# Editing a nanobody against a nuclear transport factor 2 family protein

The target is a nuclear transport factor 2 family protein from *Microbacterium*.

Target sequence: MQMGSLFADAYLAEIINERDAARRRAAIHRLIHPDIRHMSFDRLVHGREAFELRVNELVAPMTPRMRVSLRGEPEAVDNTVFFRWQMSEDDPVPLAKGGAFVVLDEGMATWFYATATLTSPVDPSLPRADRGG

Starting nanobody, numbered sequentially along the chain: QVQLVESGGGLVQAGGSLRLSCAASGFTFRLLAMAWYRQAPGKEREWVAAIYHDGRTTRYADSVKGRFTISRDNAKNTVYLQMNSLKPEDTAVYYCNVKLMSRSGIVYTYWGQGTQVTVSA

This is the structural model for those sequences.
Amino acid sequence: MQMGSLFADAYLAEIINERDAARRRAAIHRLIHPDIRHMSFDRLVHGREAFELRVNELVAPMTPRMRVSLRGEPEAVDNTVFFRWQMSEDDPVPLAKGGAFVVLDEGMATWFYATATLTSPVDPSLPRADRGG
Amino acid sequence: QVQLVESGGGLVQAGGSLRLSCAASGFTFRLLAMAWYRQAPGKEREWVAAIYHDGRTTRYADSVKGRFTISRDNAKNTVYLQMNSLKPEDTAVYYCNVKLMSRSGIVYTYWGQGTQVTVSA
Repeated sequence: MQMGSLFADAYLAEIINERDAARRRAAIHRLIHPDIRHMSFDRLVHGREAFELRVNELVAPMTPRMRVSLRGEPEAVDNTVFFRWQMSEDDPVPLAKGGAFVVLDEGMATWFYATATLTSPVDPSLPRADRGG
Repeated sequence: QVQLVESGGGLVQAGGSLRLSCAASGFTFRLLAMAWYRQAPGKEREWVAAIYHDGRTTRYADSVKGRFTISRDNAKNTVYLQMNSLKPEDTAVYYCNVKLMSRSGIVYTYWGQGTQVTVSA
């Protein structure tokens, strides 16, 4: 199942874990279909531009050493892939864990559904993302 | 507002012991993992120890295993670091840390102001 494994690896390395905006944008144009529908956490975005803004929002507050990595091997069937991920930093306690289901067209994501299980539950006293700063 | 306040640092002879405390407020302490980091002069900050919300699952950097013990008291919203068999290389400012993720996936990272630990030869 090499195409699905290649996508999962590239997505994490070149989009989520990439801190340089220009390199990330280049990877988005290679890996993400122009008509992408991406659902993550509480947000659904349509199109490559909205996807890039959403990723910028997610990555901007991450420290340089925070990483998202695979938990186990991706599972691919035909043009779909499911993979599990975790987010951590220097300490081994994961901040969050989740999974993603992705539909590919010619190696580019067209549908992307991500789920998350927070290992540190949301504190209701913290700012909500939709309140923006 | 989130606040983390470290205390208990000081000057100690090599081989000695210190107990650090971190008083936490402004968030639901009992739900979150807590960590200690340290930063020696001229070096990057490094992770030392972490404790899960259950108070039983702990992790340590290799350099402190067997010498340091992290613990927490959820009733007092306090995390502790018991440091035994201290060495001069343990000299650093010690920081309490908590990391959170919102329902929208946004990471929030909080640090205390730190407490100085100095271990003389």

All structures here are computer models, and the effects on binding are predicted from them rather than measured.

## V to I at position 107

With V to I at position 107, in CDR3, the candidate is predicted to bind about as well as its parent, the starting nanobody. V107 rests against target M66 and M87, whereas the larger isoleucine keeps only M87. Binder T28 also loses its hydrogen bonds to target D123, without evident cost. Valine stays.

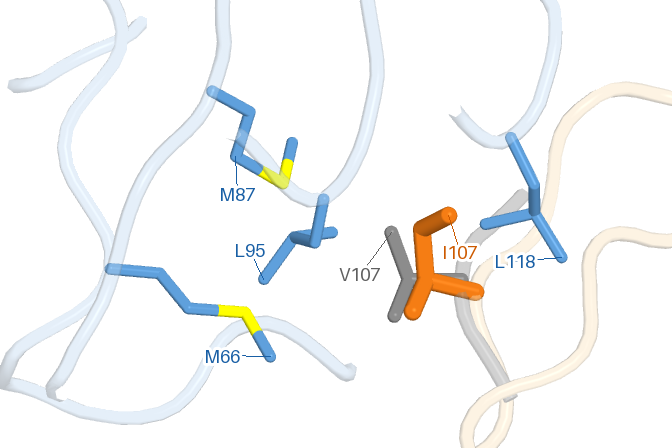
V to I at position 107 near target M66 and M87, with the old binder overlaid on the new pose (old side chain gray, new orange, target blue). The close-ups each come from a single predicted structure, whose polar contacts are dashed; the text follows the consensus of the predictions, so the two can differ.

## S to R at position 102, G to R at 105, Y to N at 110

These three CDR3 edits give what looks, in the model, like a far worse binder than the parent. The original residues only graze the target, and the candidate has no reliable pose. Two long arginines may crowd the loop, but no single edit can be blamed.

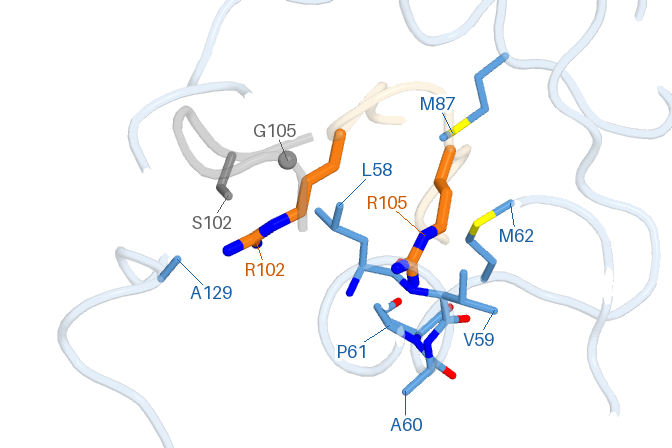
S to R at position 102 and G to R at 105, overlaid on the parent's pose near target L58, P61 and A129.

## L to H at position 100

In brief, the prediction for L to H at position 100 is much better binding. The CDR3 leucine contacts only target L126. Histidine keeps that contact, adds target V122 and D123, and hydrogen-bonds to the D123 backbone. A ring that can both pack and bond plausibly suits this target loop. In CDR1, F27 also gains contact with target L126, and the A33 backbone bonds to target S120. This candidate becomes the parent.

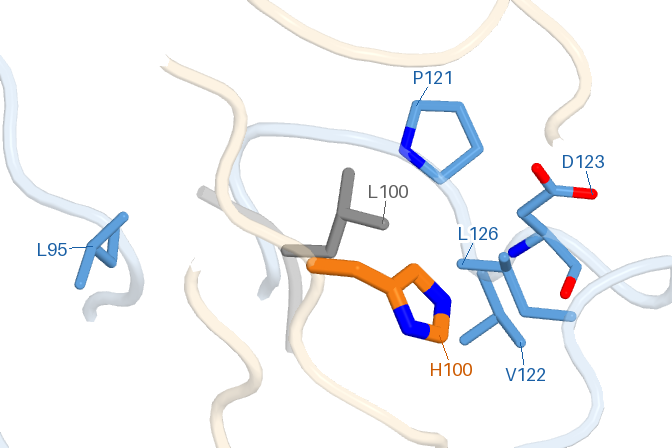
L to H at position 100, beside target V122, D123 and L126.

## A to E at position 33, M to F at 101, V to L at 107

According to the prediction, these edits together make the binder better at holding the target. In CDR3, F101 trades target F41 for L95 while keeping M87, A96 and L118, a nonpolar patch suited to an aromatic ring. L107 keeps target P61 and M66 but loses M62.

In CDR1, E33 retains the backbone bond to target S120 and adds contact with T119, although it lies near the similarly charged target D91. Binder R59 gains a salt bridge to that aspartate. This comparison cannot divide the credit, and all three edits pass into the new parent.

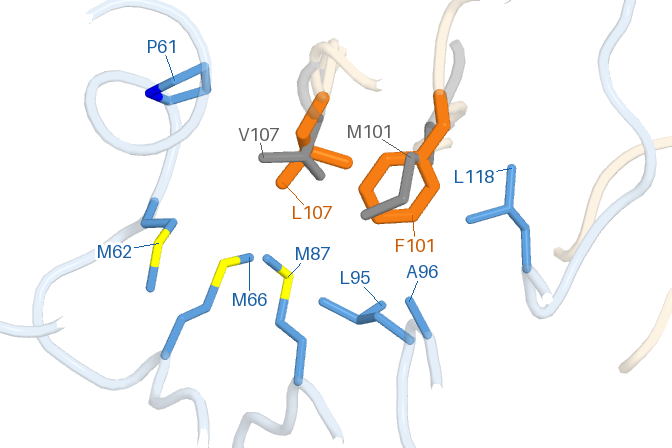
M to F at position 101 and V to L at 107, among target P61, M66, L95 and L118.

## S to A at position 104, G to S at 105, L to I at 107

This set of CDR3 edits is expected to strongly disfavor complex formation. In the parent, S104 meets target R43 and bonds through its backbone to target R54, while L107 covers target P61 and M66. The candidate cannot be placed with confidence, so the fate of those contacts is unknown. It is discarded.

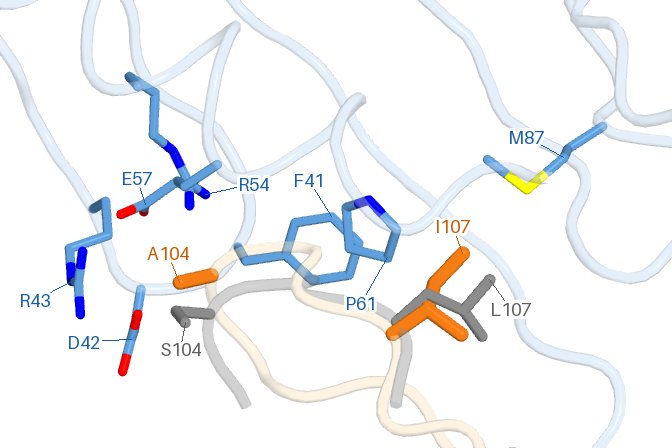
S to A at position 104 and L to I at 107, overlaid on the parent's pose near target R43, R54 and P61.

## G to S at position 105

What G to S at position 105 alone does to predicted binding is reduce it sharply. G105 only brushes target F41 and L58, and serine yields no dependable pose. Glycine may provide clearance or a backbone bend that other residues resist. This edit could by itself account for the preceding loss, and glycine stays.

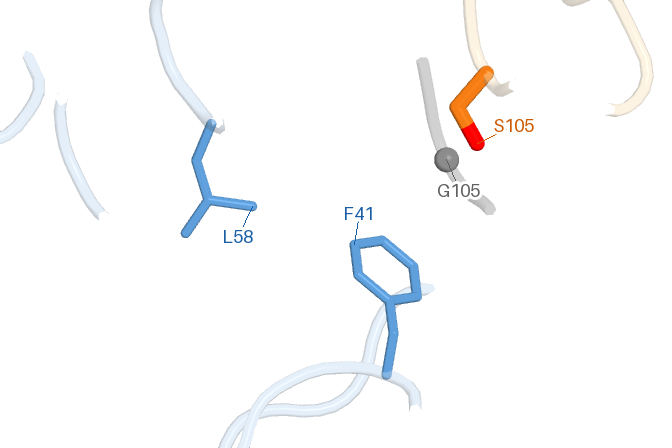
G to S at position 105, beside target F41 and L58.

## Y to N at position 52

Versus the parent, Y to N at position 52 is predicted to bind better. The CDR2 tyrosine lies against target T119, while the smaller asparagine has no persistent partner, so the contacts do not explain the gain. N52 is carried forward.

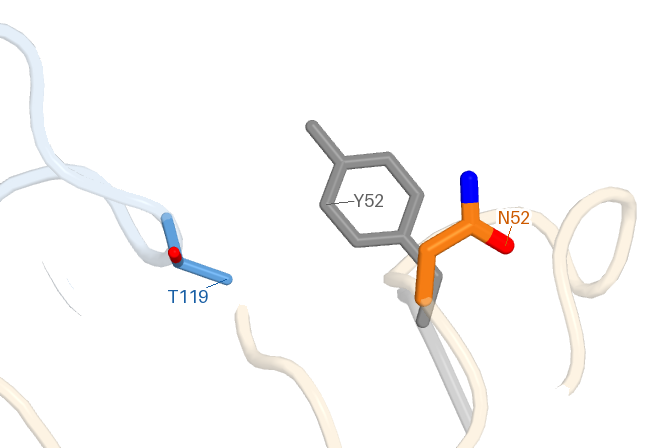
Y to N at position 52, near target T119.

## Y to G at position 108

With Y to G at position 108, the modelled candidate looks like a worse binder than the parent. Y108 only skims target A129, glycine makes no lasting contact, and binder E33 loses target T119. The ring may help support CDR3, which glycine would make more flexible. Tyrosine stays.

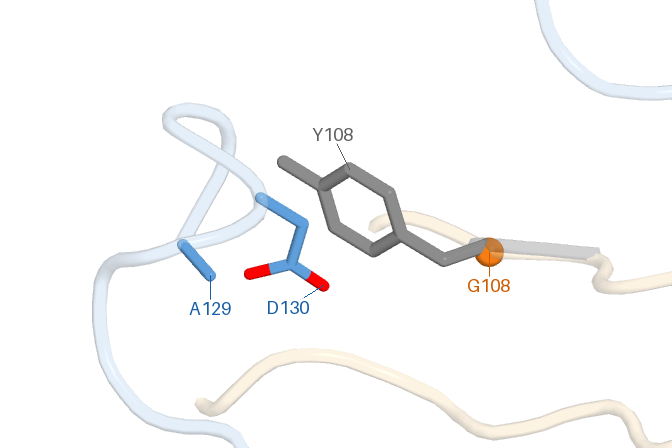
Y to G at position 108, near target A129 and D130.

## G to S at position 105, in the N52 parent

For G to S at position 105 in this parent, the computed verdict is far worse. Serine now presses against target F41, which glycine only brushed. However, binder S104 loses target R43, and binder E33 loses target T119 and S120. The added side chain seems to gain one contact at the expense of others, and it is not kept.

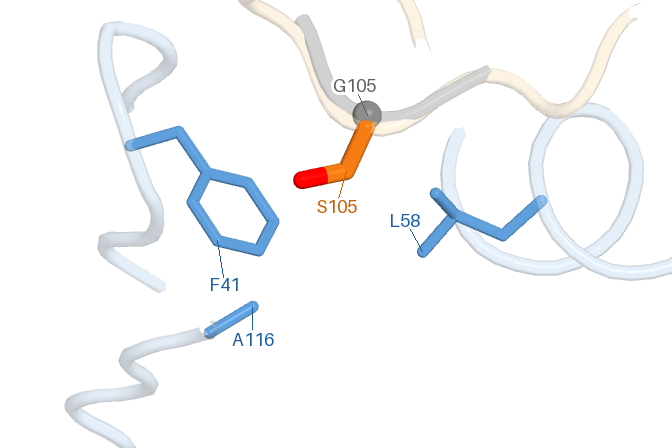
G to S at position 105, with target F41, L58 and A116.

## I to V at position 106

By prediction, I to V at position 106 makes the binder no better or worse at holding the target. Both CDR3 side chains lie against target E57, suggesting that isoleucine's extra carbon adds little. The parent is unchanged.

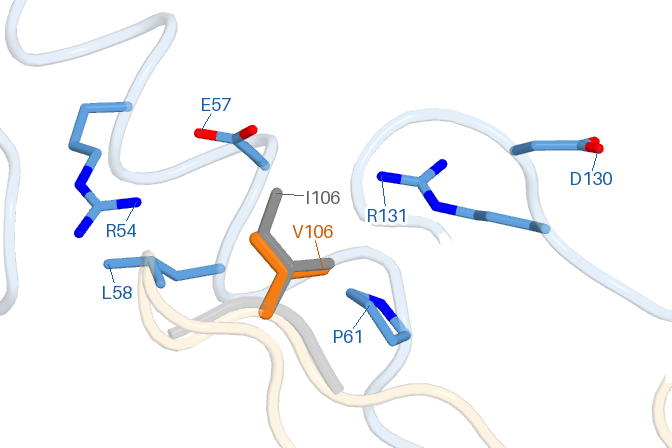
I to V at position 106, near target E57, L58 and P61.

## F to H at position 27, E to L at 33, H to W at 100

In the model, these edits strongly disfavor complex formation. Binder F27 and H100 both contact target L126, whereas neither replacement finds a steady partner. L33 keeps target T119 but loses the backbone bond to S120, and binder T28 loses bonds to target D123 and S125. A looser grip on this target loop is a likely cause, though the edits are not separated. None is kept.

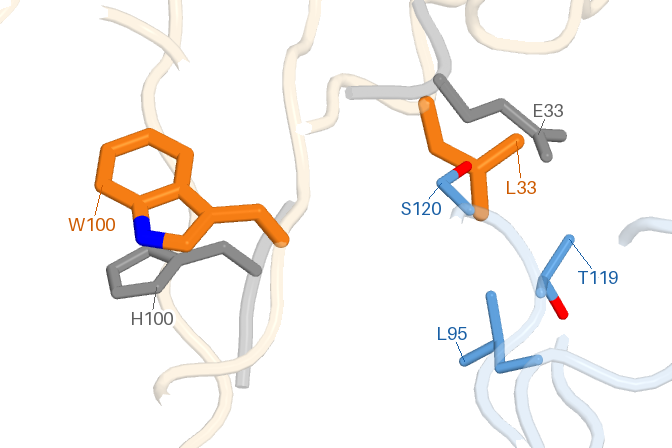
E to L at position 33 and H to W at 100 near target L95, T119 and S120, with the old binder overlaid on the new pose.

## L to K at position 107

The computed effect of L to K at position 107 is to reduce binding greatly. Leucine sits against target P61 and M66, and lysine gives no trustworthy pose. Burying a charge against these nonpolar residues is probably costly. Leucine stays.

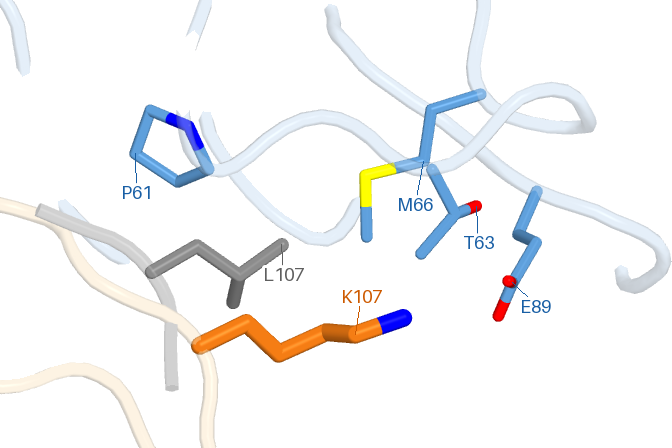
L to K at position 107, near target P61, M66 and E89.

## T to D at position 28, S to P at 104, L to I at 107

Compared with the parent, this candidate is predicted to bind far worse. T28, in CDR1, hydrogen-bonds to target D123 and S125, so aspartate might be repelled by the former. Proline lacks an amide hydrogen and restricts the backbone, which could disrupt the bond from position 104 to target R54. Without a reliable pose, both ideas remain conjecture. The edits are dropped.

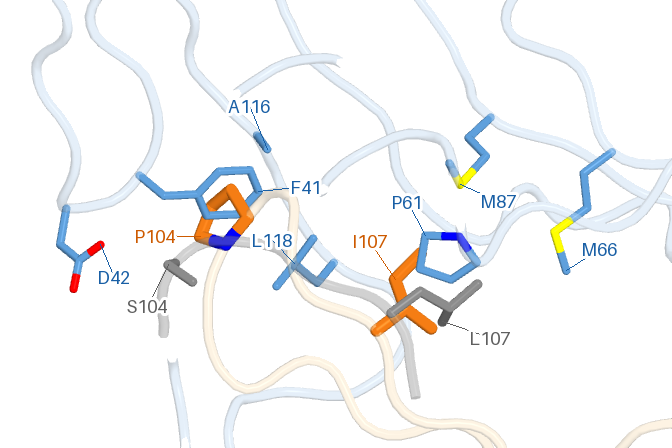
S to P at position 104 and L to I at 107, overlaid on the parent's pose near target F41, D42, P61 and M66.

## R to Y at position 59

R to Y at position 59 gives a candidate that looks like a much weaker binder in the model. Both CDR2 side chains lie along target P92 and V93, but only arginine forms a salt bridge with target D91. The missing charge pair is the likeliest explanation, and arginine stays.

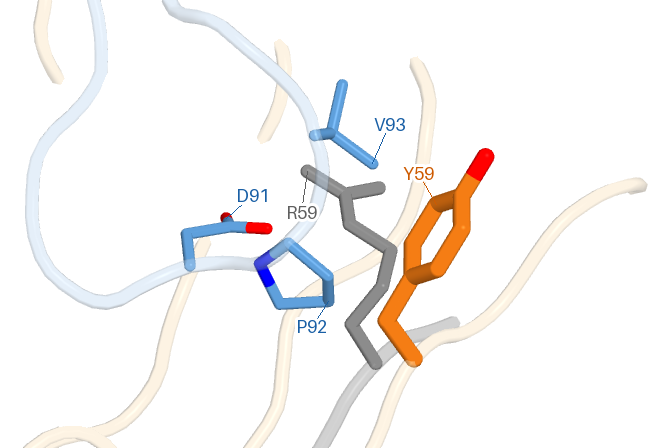
R to Y at position 59, beside target D91, P92 and V93.

## F to M at position 101

In a word, the prediction for F to M at position 101 is worse. Phenylalanine contacts target L95 and L118, while methionine contacts target F41 and L118. The rigid ring probably fills this patch better. This reversal suggests that F101 contributed to the earlier three-edit gain, and it remains in place.

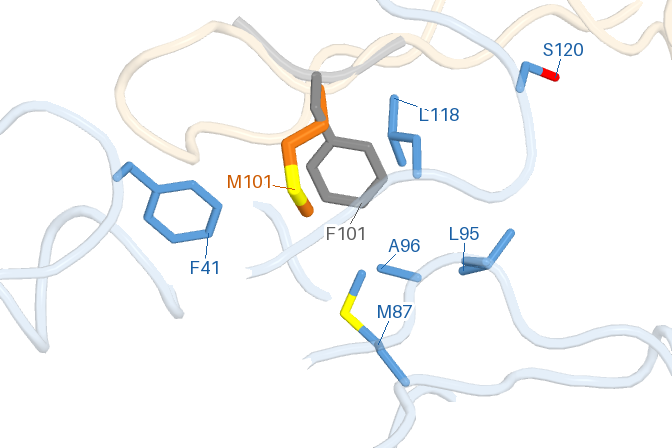
F to M at position 101, among target F41, L95 and L118.

## R to Q at position 103

According to the model, R to Q at position 103 leaves the binder's hold about the same. The CDR3 arginine makes only glancing contacts, while glutamine hydrogen-bonds to target R128. That bond may simply replace one to water. The parent is retained.

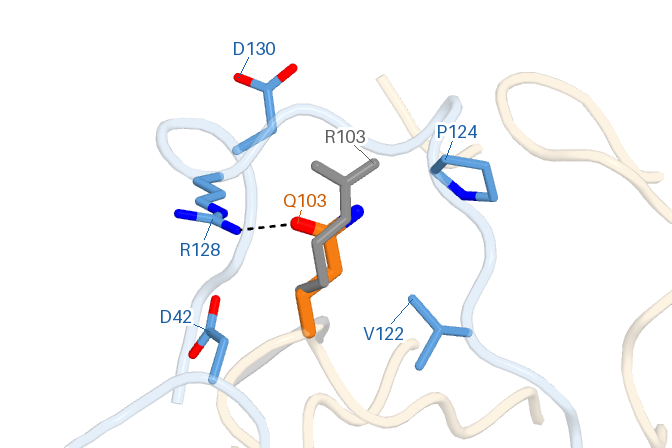
R to Q at position 103, near target D42, R128 and D130.

## Y to K at position 110

Y to K at position 110 is predicted to weigh heavily against complex formation. This CDR3 tyrosine has no stable target contact, and lysine only grazes target P127. Yet the binder shifts, and its T28 loses the bonds to target D123 and S125. Tyrosine may act indirectly by positioning the binding loops. It stays.

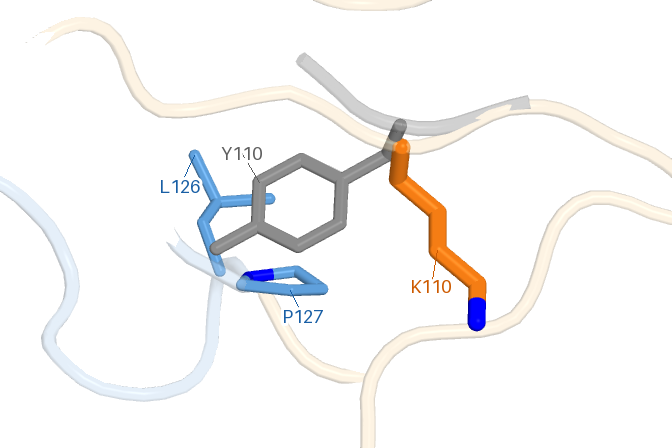
Y to K at position 110 near target L126 and P127, with the old binder overlaid on the new pose.

## T to G at position 28, L to I at 31, F to L at 101

What these edits do to predicted binding is weaken it greatly. G28 lacks threonine's bonds to target D123 and S125, I31 loses target D123, and L101 no longer rests on target L95 and L118. The pose shifts, and binder F27 and H100 lose target L126. With both CDR1 and CDR3 disturbed, no one edit can be singled out. The parent stands.

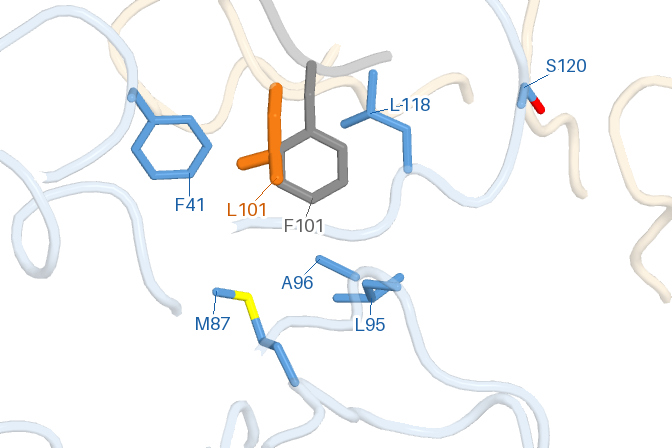
F to L at position 101, among target F41, L95, A96 and L118.

## What the target wants from a binder

The best design overall is predicted to bind far better than the start, with a confidently modelled interface. It carries A to E at position 33, Y to N at 52, L to H at 100, M to F at 101 and V to L at 107.

Final sequence: QVQLVESGGGLVQAGGSLRLSCAASGFTFRLLEMAWYRQAPGKEREWVAAINHDGRTTRYADSVKGRFTISRDNAKNTVYLQMNSLKPEDTAVYYCNVKHFSRSGILYTYWGQGTQVTVSA

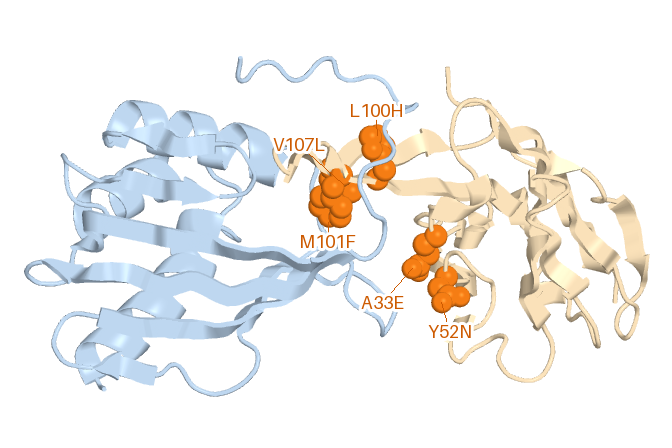
The final complex, with the target pale blue, the binder pale orange and the edited side chains as orange spheres.

The predictions favor a binder that grips the target loop from T119 to L126, using hydrogen bonds from T28 and the backbone at position 33, and rings at F27 and H100. They favor nonpolar CDR3 side chains on nonpolar patches: phenylalanine at 101 against target L95 and L118, and an aliphatic residue at 107 against target P61 and M66. In CDR2, they prefer asparagine to tyrosine at 52, and a positive charge at 59 opposite target D91. Binder Y37, W47 and K99 also engage the target's E89 to P92 loop, but are untested.

Valine at binder position 106 and glutamine at 103 appear tolerated. The predictions argue against adding a side chain at G105, placing lysine at 107, or stripping the rings from Y108 and Y110. Even residues that scarcely meet the target may be needed to keep their neighbors in place.